The target was glutaredoxin 2 from Deinococcus.

Target sequence: MTDSAAAPLPSTPLIPVFYTRASCKLCQQAEALLRAWEVPFQRVDIAGDEDLIARYGHHVPVLTLPLPGGERTLHRGPLTRSSLPALQLRLIRLRRELSSAPRQLH

Starting nanobody, numbered sequentially along the chain: EVQLVESGGGLVQPGGSLRLSCAASGRSLLYLPTAWFRQAPGQEREFVAGILGVSGHTLYADSVRGRFTNSRDNSKNTLYLQMNSLRAEDTAVYYCAATERSLSPSEFRPENFDYWGQGTLVTVSS

The predicted pose of the binder on its target:
């Protein structure tokens, strides 16, 4: 279990978070597209958490990227087959911000 | 293997405060779902507070919302539970837990966590 580099991991993960609801047809379609495109993500069903429902309940599906200073939105609302180029471009831009940011990691 | 060690439990008067710590070793808790559970005598283990793995979003049981604050210090690989405005019904053994599975908020239940501390007793006595 112990990795050879036992040092703490970076404070900001680089994989997207996909916020969804089970009863949301557009969320199900978006999830299927993300999987078909092989976009890595951590799925989070917002049901059962009042704060996530308040934040995202009227906007799901929502894809974010956790960065220093908070989660940055990659996409809100329905995904379509043509959404991938814009999504990929936004992800590249946000990750570039991380690699060029001052050493104020959080 | 992740090893978890709780500390900070004790005896406190109603209305008082305690801060629990959970030091982790063997693996970083960053990106892992983590949680505090508690178990009163004769009761099932119940969820208190948690942190979604990748997103870092904090979760709270309704019974503790507004009174307890859950946090993680990634540089020390340590979880904290600040407990304020304590009540007699908060008396329990408090456990920290972690898992390598991805969990949504509704999945923060004891059966979904792989790594557990030994527990620390909190007694709130009038």
């Amino acid at each position: 279990m112990t990795d050879s580099a036992a040092a703490p991991l970076p404070s900001t993960p680089l994989i997207p978070v996909f916020y969804t609801r089970a009863s949301c047809k557009l969320c199900q379609q978006a999830e299927a597209l993300l999987r078909a495109w092989e976009v890595p993500f951590q799925r989070v069903d917002i049901a059962g958490d009042e704060d996530l429902i308040a934040r995202y309940g009227h906007h799901v599906p929502v894809l974010t990227l956790p960065l220093p200073g908070g989660e940055r939105t990659l996409h809100r609302g329905p995904l379509t087959r043509s959404s991938l180029p814009a999504l990929q471009l936004r992800l590249i831009r946000l990750r570039r911000e991380l690699s060029s940011a001052p050493r104020q990691l959080h | 293997e992740v090893q978890l060690v709780e500390s900070g439990g004790g005896l406190v008067q109603p209305g008082g405060s305690l801060r629990l710590s959970c030091a982790a070793s063997g693996r970083s808790l960053l990106y892992l779902p983590t949680a505090w559970f508690r178990q009163a005598p004769g009761q099932e283990r119940e969820f208190v507070a948690g942190i979604l793995g990748v997103s870092g979003h904090t979760l709270y049981a309704d019974s503790v919302r507004g009174r307890f604050t859950n946090s993680r210090d990634n540089s020390k690989n340590t979880l904290y539970l600040q407990m304020n405005s304590l009540r007699a019904e908060d008396t329990a053994v408090y456990y920290c837990a972690a898992t390598e599975r991805s969990l949504s908020p509704s999945e923060f239940r004891p059966e979904n966590f792989d790594y557990w501390g030994q527990g620390t007793l909190v007694t709130v006595s009038s």

All structures and binding outcomes described here were predicted by computation, and none was measured.

The first design changed leucine 59 to histidine in CDR2, where the leucine had packed against Asp49 in a target loop. The swap was predicted to improve binding. His59 remained against Asp49 and added a hydrogen bond to it, while the binder's nearby His57 also came to rest on that residue. A polar ring probably suited the carboxylate better than a hydrocarbon side chain, which could cover it but offer no hydrogen bond. This design became the parent sequence, the running best on which the next swap was made and against which it was judged.

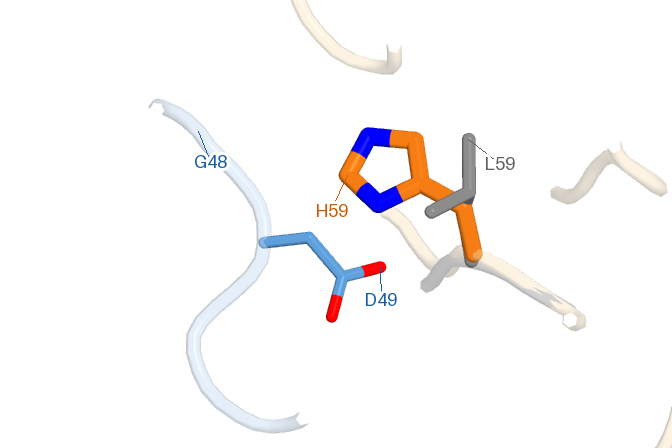
Leucine 59 to histidine near target Gly48 and Asp49, with the old side chain in gray, the new one in orange and target residues in blue. Dashes in these pictures mark polar contacts in a single prediction; the text goes by what most predictions agree on, which may be fewer bonds.

Also in CDR2, histidine 57 was changed to arginine. The histidine had hydrogen-bonded to target Asp49 and lain against both that residue and the target's helical Leu52. The design ranked far worse, and no reliable binding arrangement emerged. Although arginine can pair with aspartate, its long, flexible side chain may have been a poor substitute for a ring that served a polar and a nonpolar neighbor at once.

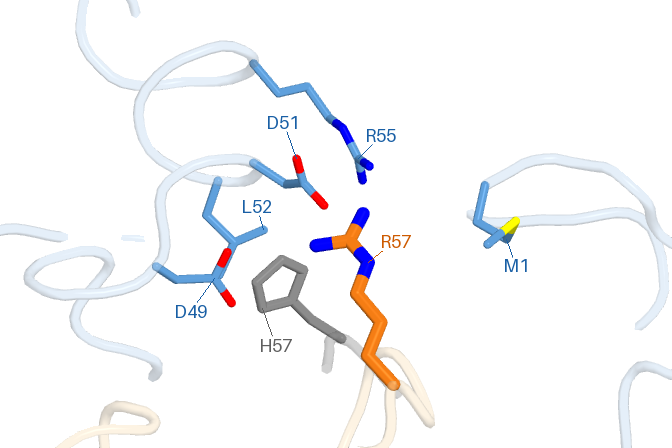
Histidine 57 to arginine, shown with target Asp49, Asp51, Leu52 and Arg55.

In CDR1, proline 33, which had made no consistent contact with the target, was changed to phenylalanine. The calculation favored this swap. Phe33 packed against Gln42 on a target strand. The binder's Tyr31 gained packing against Ile15, a hydrogen bond to the Ile15 backbone and a hydrogen bond from its own backbone to Gln42. Elsewhere, binder Asp62 was no longer close to the like-charged target Glu50, and binder Ser104 lost its hydrogen bond to the backbone of Asp45. The aromatic ring plausibly filled space beside Gln42 and helped seat CDR1, although removing proline could also have freed the loop. Phe33 joined His59 in the parent sequence.

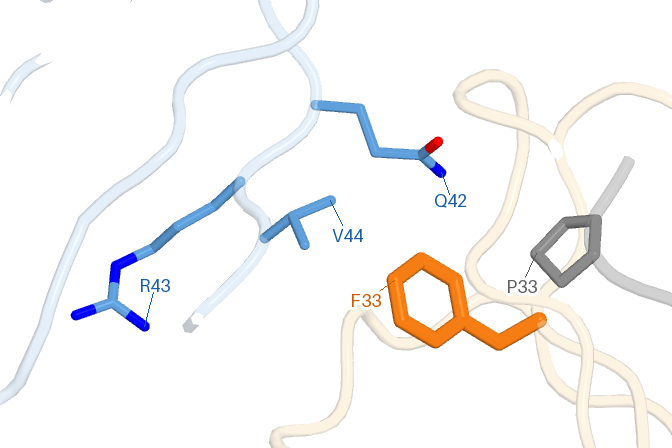
Proline 33 to phenylalanine, shown with target Gln42, Arg43 and Val44.

Glycine 53 to threonine altered a CDR2 position that had only grazed target Gln42. This was computed to be unfavorable. Thr53 packed against the target's strand residues Tyr19 and Val44. In addition, binder Leu52 gained a backbone hydrogen bond to Gln42 and contact with Asp49, and binder Ser55 reached Pro66. Binder Tyr31, however, lost its interactions with Ile15 and Gln42. Making room for a side chain here apparently cost more in CDR1 than it returned in CDR2, and the glycine was retained.

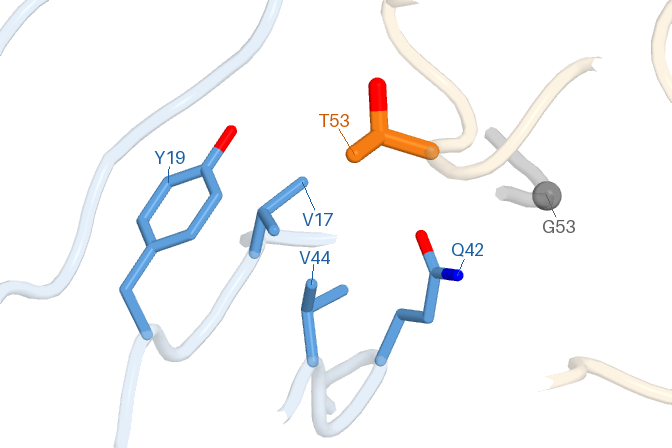
Glycine 53 to threonine, shown with target Val17, Tyr19, Gln42 and Val44.

In CDR3, serine 104 had rested against target Asp45, and the next design changed it to arginine. The swap was predicted to impair binding severely. Arg104 nevertheless kept the contact and formed a salt bridge with Asp45, so the contacts did not account for the result. One possibility was that the position had room only for a small residue, whatever the benefit of complementary charge.

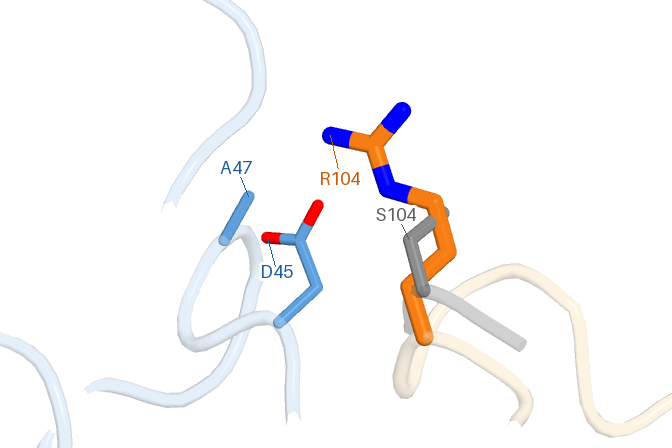
Serine 104 to arginine, shown with target Asp45 and Ala47.

Serine 102, a CDR3 residue in marginal contact with target Arg43, was changed to glycine. The design ranked worse than the parent sequence. Gly102 had no persistent contact with the target. So little contact was lost that it hardly explained the outcome, but glycine may have loosened the loop, and it removed a hydroxyl capable of hydrogen bonding to the adjacent target strand.

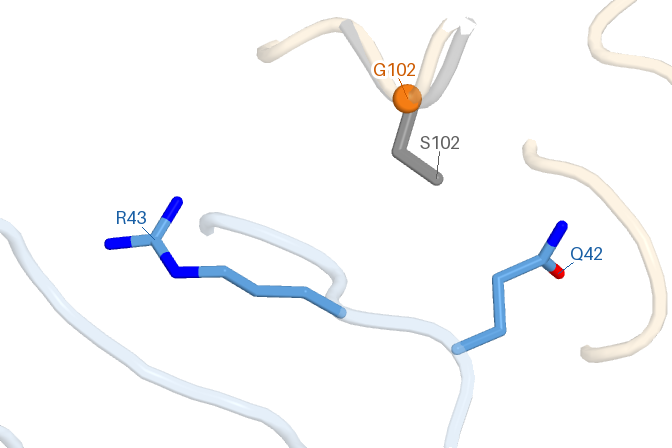
Serine 102 to glycine, shown with target Gln42 and Arg43.

Phenylalanine 33 to leucine replaced the CDR1 ring that had packed against target Gln42. The calculation strongly disfavored it, and the nanobody could not be placed on the target with confidence. Leucine preserved hydrophobic character but lacked the reach and flat face of phenylalanine, which suggested that a nonpolar side chain alone was insufficient here.

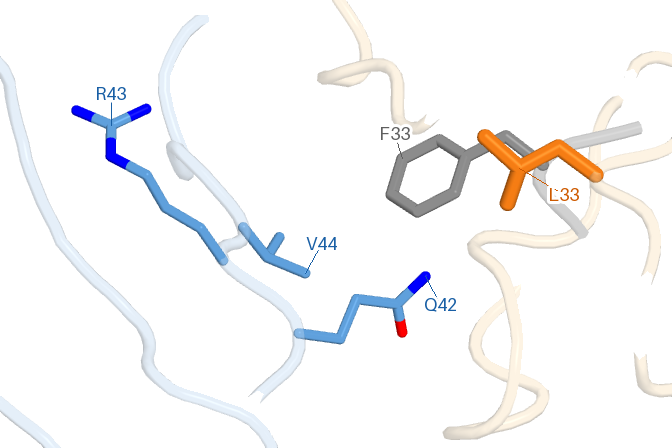
Phenylalanine 33 to leucine, shown with target Gln42, Arg43 and Val44.

The same contact with target Gln42 was at stake when phenylalanine 33 was changed to isoleucine. This design ranked far worse and likewise gave no dependable model of the complex. Isoleucine branches close to the backbone and cannot present a broad surface to a glutamine. With proline, leucine and isoleucine all ranking below phenylalanine, the aromatic ring seemed the likely source of the advantage, and it was kept.

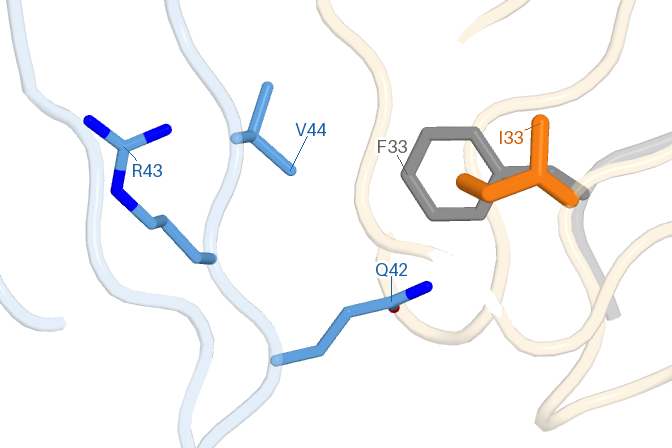
Phenylalanine 33 to isoleucine, shown with target Gln42, Arg43 and Val44.

Glycine 53, with its faint contact to target Gln42, was next changed to arginine. The swap was computed to be highly unfavorable. Arg53 itself only brushed Gln42, and the nanobody shifted on the target. Binder Val54 gained contact with Val17 and binder Ser102 hydrogen-bonded to Gln42, but binder Asp62 again approached the like-charged Glu50. As with threonine, binder Tyr31 lost its hold on Ile15 and Gln42. This shared loss suggested that the absence of a side chain at position 53 allowed CDR1 and CDR2 to engage together.

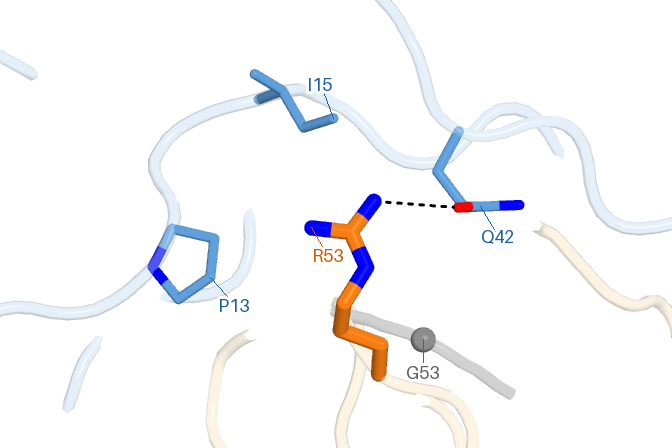
Glycine 53 to arginine, shown with target Pro13, Ile15 and Gln42.

Another design changed phenylalanine 108 to lysine, at a CDR3 position with no stable target contact. A large impairment of binding was predicted. Lys108 made no stable contact either, yet binder His59 lost both its hydrogen bond and its packing with Asp49, and binder Tyr31 lost its hydrogen bond to the Ile15 backbone. The effect therefore appeared indirect. In nanobodies, a CDR3 aromatic often anchors the loop against the framework, and a charged side chain may have removed such support.

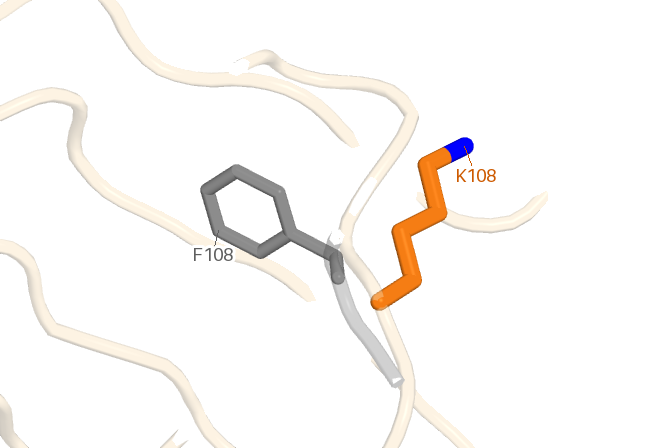
Phenylalanine 108 to lysine, with no target residue near enough to be drawn.

Serine 55 in CDR2 had packed against Val17 on a target strand and was changed to tyrosine. The resulting design ranked far worse, with no well-defined placement on the target. There were thus no trustworthy new contacts to examine, but a bulky ring may simply not have fitted where the small serine approached the strand.

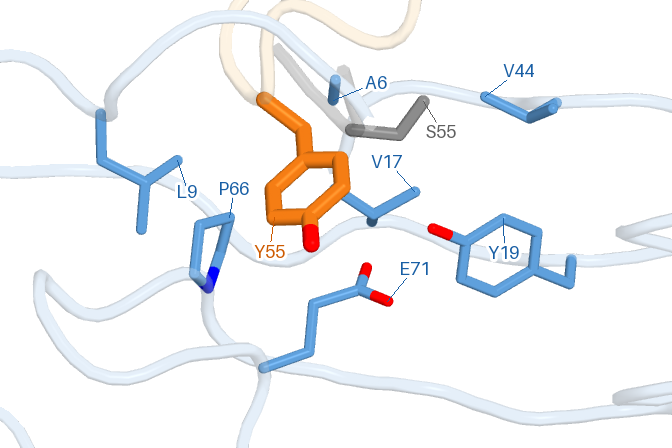
Serine 55 to tyrosine, shown with target Val17, Tyr19, Val44, Pro66 and Glu71.

Serine 104 to glutamate returned to the CDR3 residue lying against target Asp45. The swap was heavily disfavored by the calculation. Glu104 still packed against Asp45, bringing negative charges close together. Repulsion may have contributed, but the oppositely charged arginine had also ranked far worse. The simpler inference from both designs was that this position preferred a short, uncharged side chain.

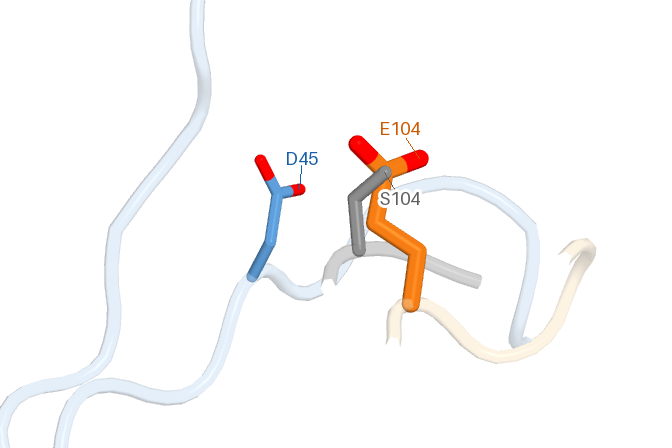
Serine 104 to glutamate, shown with target Asp45.

Serine 55, the CDR2 neighbor of target Val17, was then changed to histidine. This was predicted to impair binding greatly, and the position of the nanobody became uncertain. Histidine is smaller than tyrosine and, like serine, can form hydrogen bonds, but its rigid ring was probably still too large for the site.

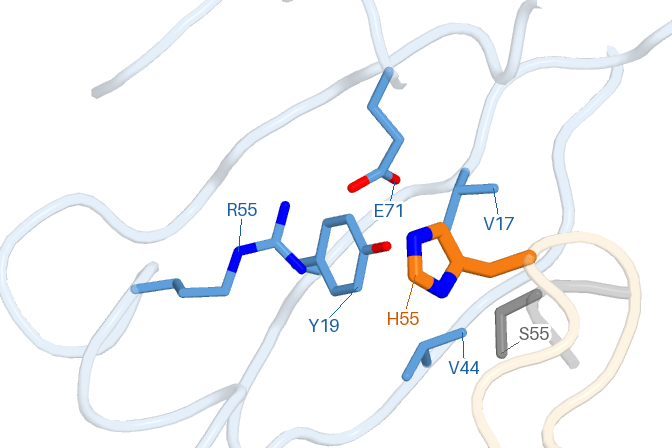
Serine 55 to histidine, shown with target Val17, Tyr19, Val44, Arg55 and Glu71.

Serine 55 to leucine put an aliphatic side chain in place of the one touching target Val17. The calculation strongly disfavored the design, which yielded no convincing bound arrangement. Leucine would ordinarily be a good partner for valine. Since tyrosine, histidine and leucine differ in polarity but are all larger than serine, limited space was the most likely common cause, though a need for serine's own hydroxyl could not be excluded.

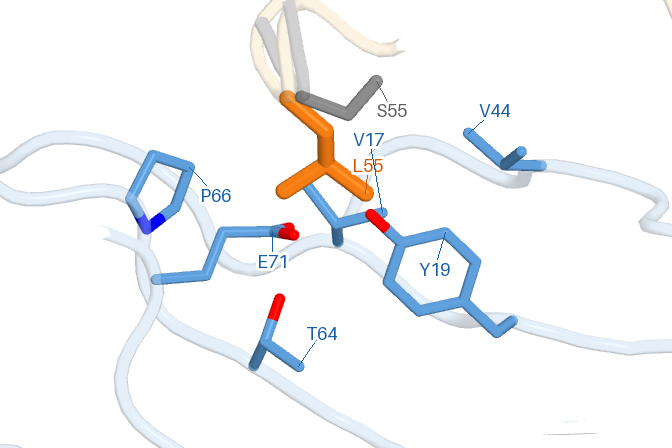
Serine 55 to leucine, overlaid on the pose of the earlier design, with target Val17, Tyr19, Val44, Pro66 and Glu71.

In CDR3, proline 105 had sat against Ala47 and Gly48 in the target loop and was changed to glutamate. The design ranked much worse. Glu105 kept only the Gly48 contact, and the nanobody moved, with binder Leu30 meeting target Pro10 and binder His59 losing its interactions with Asp49. The swap probably sacrificed a rigid, close-fitting ring while bringing negative charge to a region that already held the target's Asp45 and Asp49.

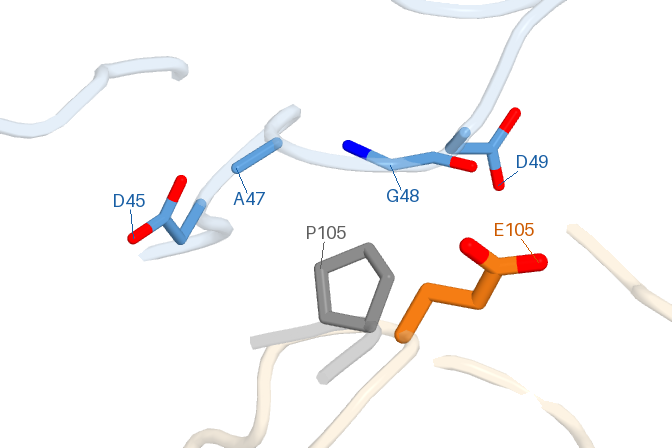
Proline 105 to glutamate, shown with target Asp45, Ala47, Gly48 and Asp49.

Histidine 57 to tyrosine replaced the CDR2 residue that had hydrogen-bonded to target Asp49 and packed against it and target Leu52. The swap was computed to be favorable and was carried forward. Tyr57 preserved all these interactions. In CDR3, Ser104 gained packing against target Ala47, and Ser106 formed a backbone-to-backbone hydrogen bond with the same residue. Unlike arginine, tyrosine retained an aromatic ring along with a hydrogen-bonding group, and its larger surface may have helped settle the nanobody against the target loop.

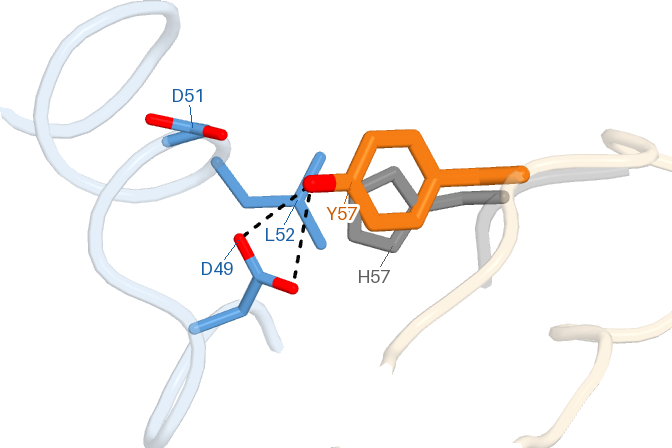
Histidine 57 to tyrosine, shown with target Asp49, Asp51 and Leu52.

The best design overall combined leucine 59 to histidine, proline 33 to phenylalanine and histidine 57 to tyrosine. It ranked far better than the starting nanobody, and its interface was predicted with confidence.

Final sequence: EVQLVESGGGLVQPGGSLRLSCAASGRSLLYLFTAWFRQAPGQEREFVAGILGVSGYTHYADSVRGRFTNSRDNSKNTLYLQMNSLRAEDTAVYYCAATERSLSPSEFRPENFDYWGQGTLVTVSS

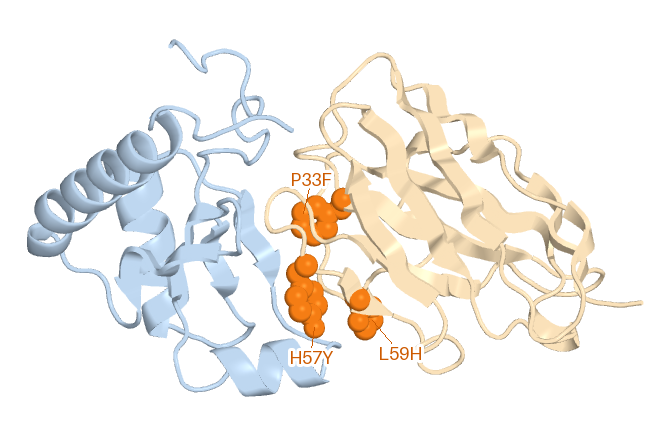
The final complex, with the target in pale blue, the binder in pale orange and side chains that differ from the start as orange spheres.

The predictions favored a binder that engaged both the target's strand surface around Gln42 and its loop from Ile46 to Asp49. On the strand side, the binder's aromatic Phe33 packed against Gln42, and the backbones of Tyr31 and Val54 hydrogen-bonded to it. Tyr31 also covered Ile15, Val54 touched Pro66, and Ser102 hydrogen-bonded to the backbone of Arg43. At target Asp49, the preferred partners were rings able to hydrogen-bond, Tyr57 and His59, with Tyr57 also lying against target Leu52. The binder's compact Ser104, Pro105 and Ser106 followed the target from Asp45 to Asp49 through close packing and a backbone hydrogen bond.

The calculations also favored keeping binder positions 53, 55, 102 and 104 small, with glycine at 53 and serine at the others, and retaining Phe108 as a probable support for CDR3. They disfavored aliphatic replacements for Phe33, added bulk at 53 or 55, glycine at 102, and every charged residue introduced, at 53, 57, 104, 105 and 108. Even beside the target's aspartates, well-fitting neutral side chains were predicted to serve better than added positive charge.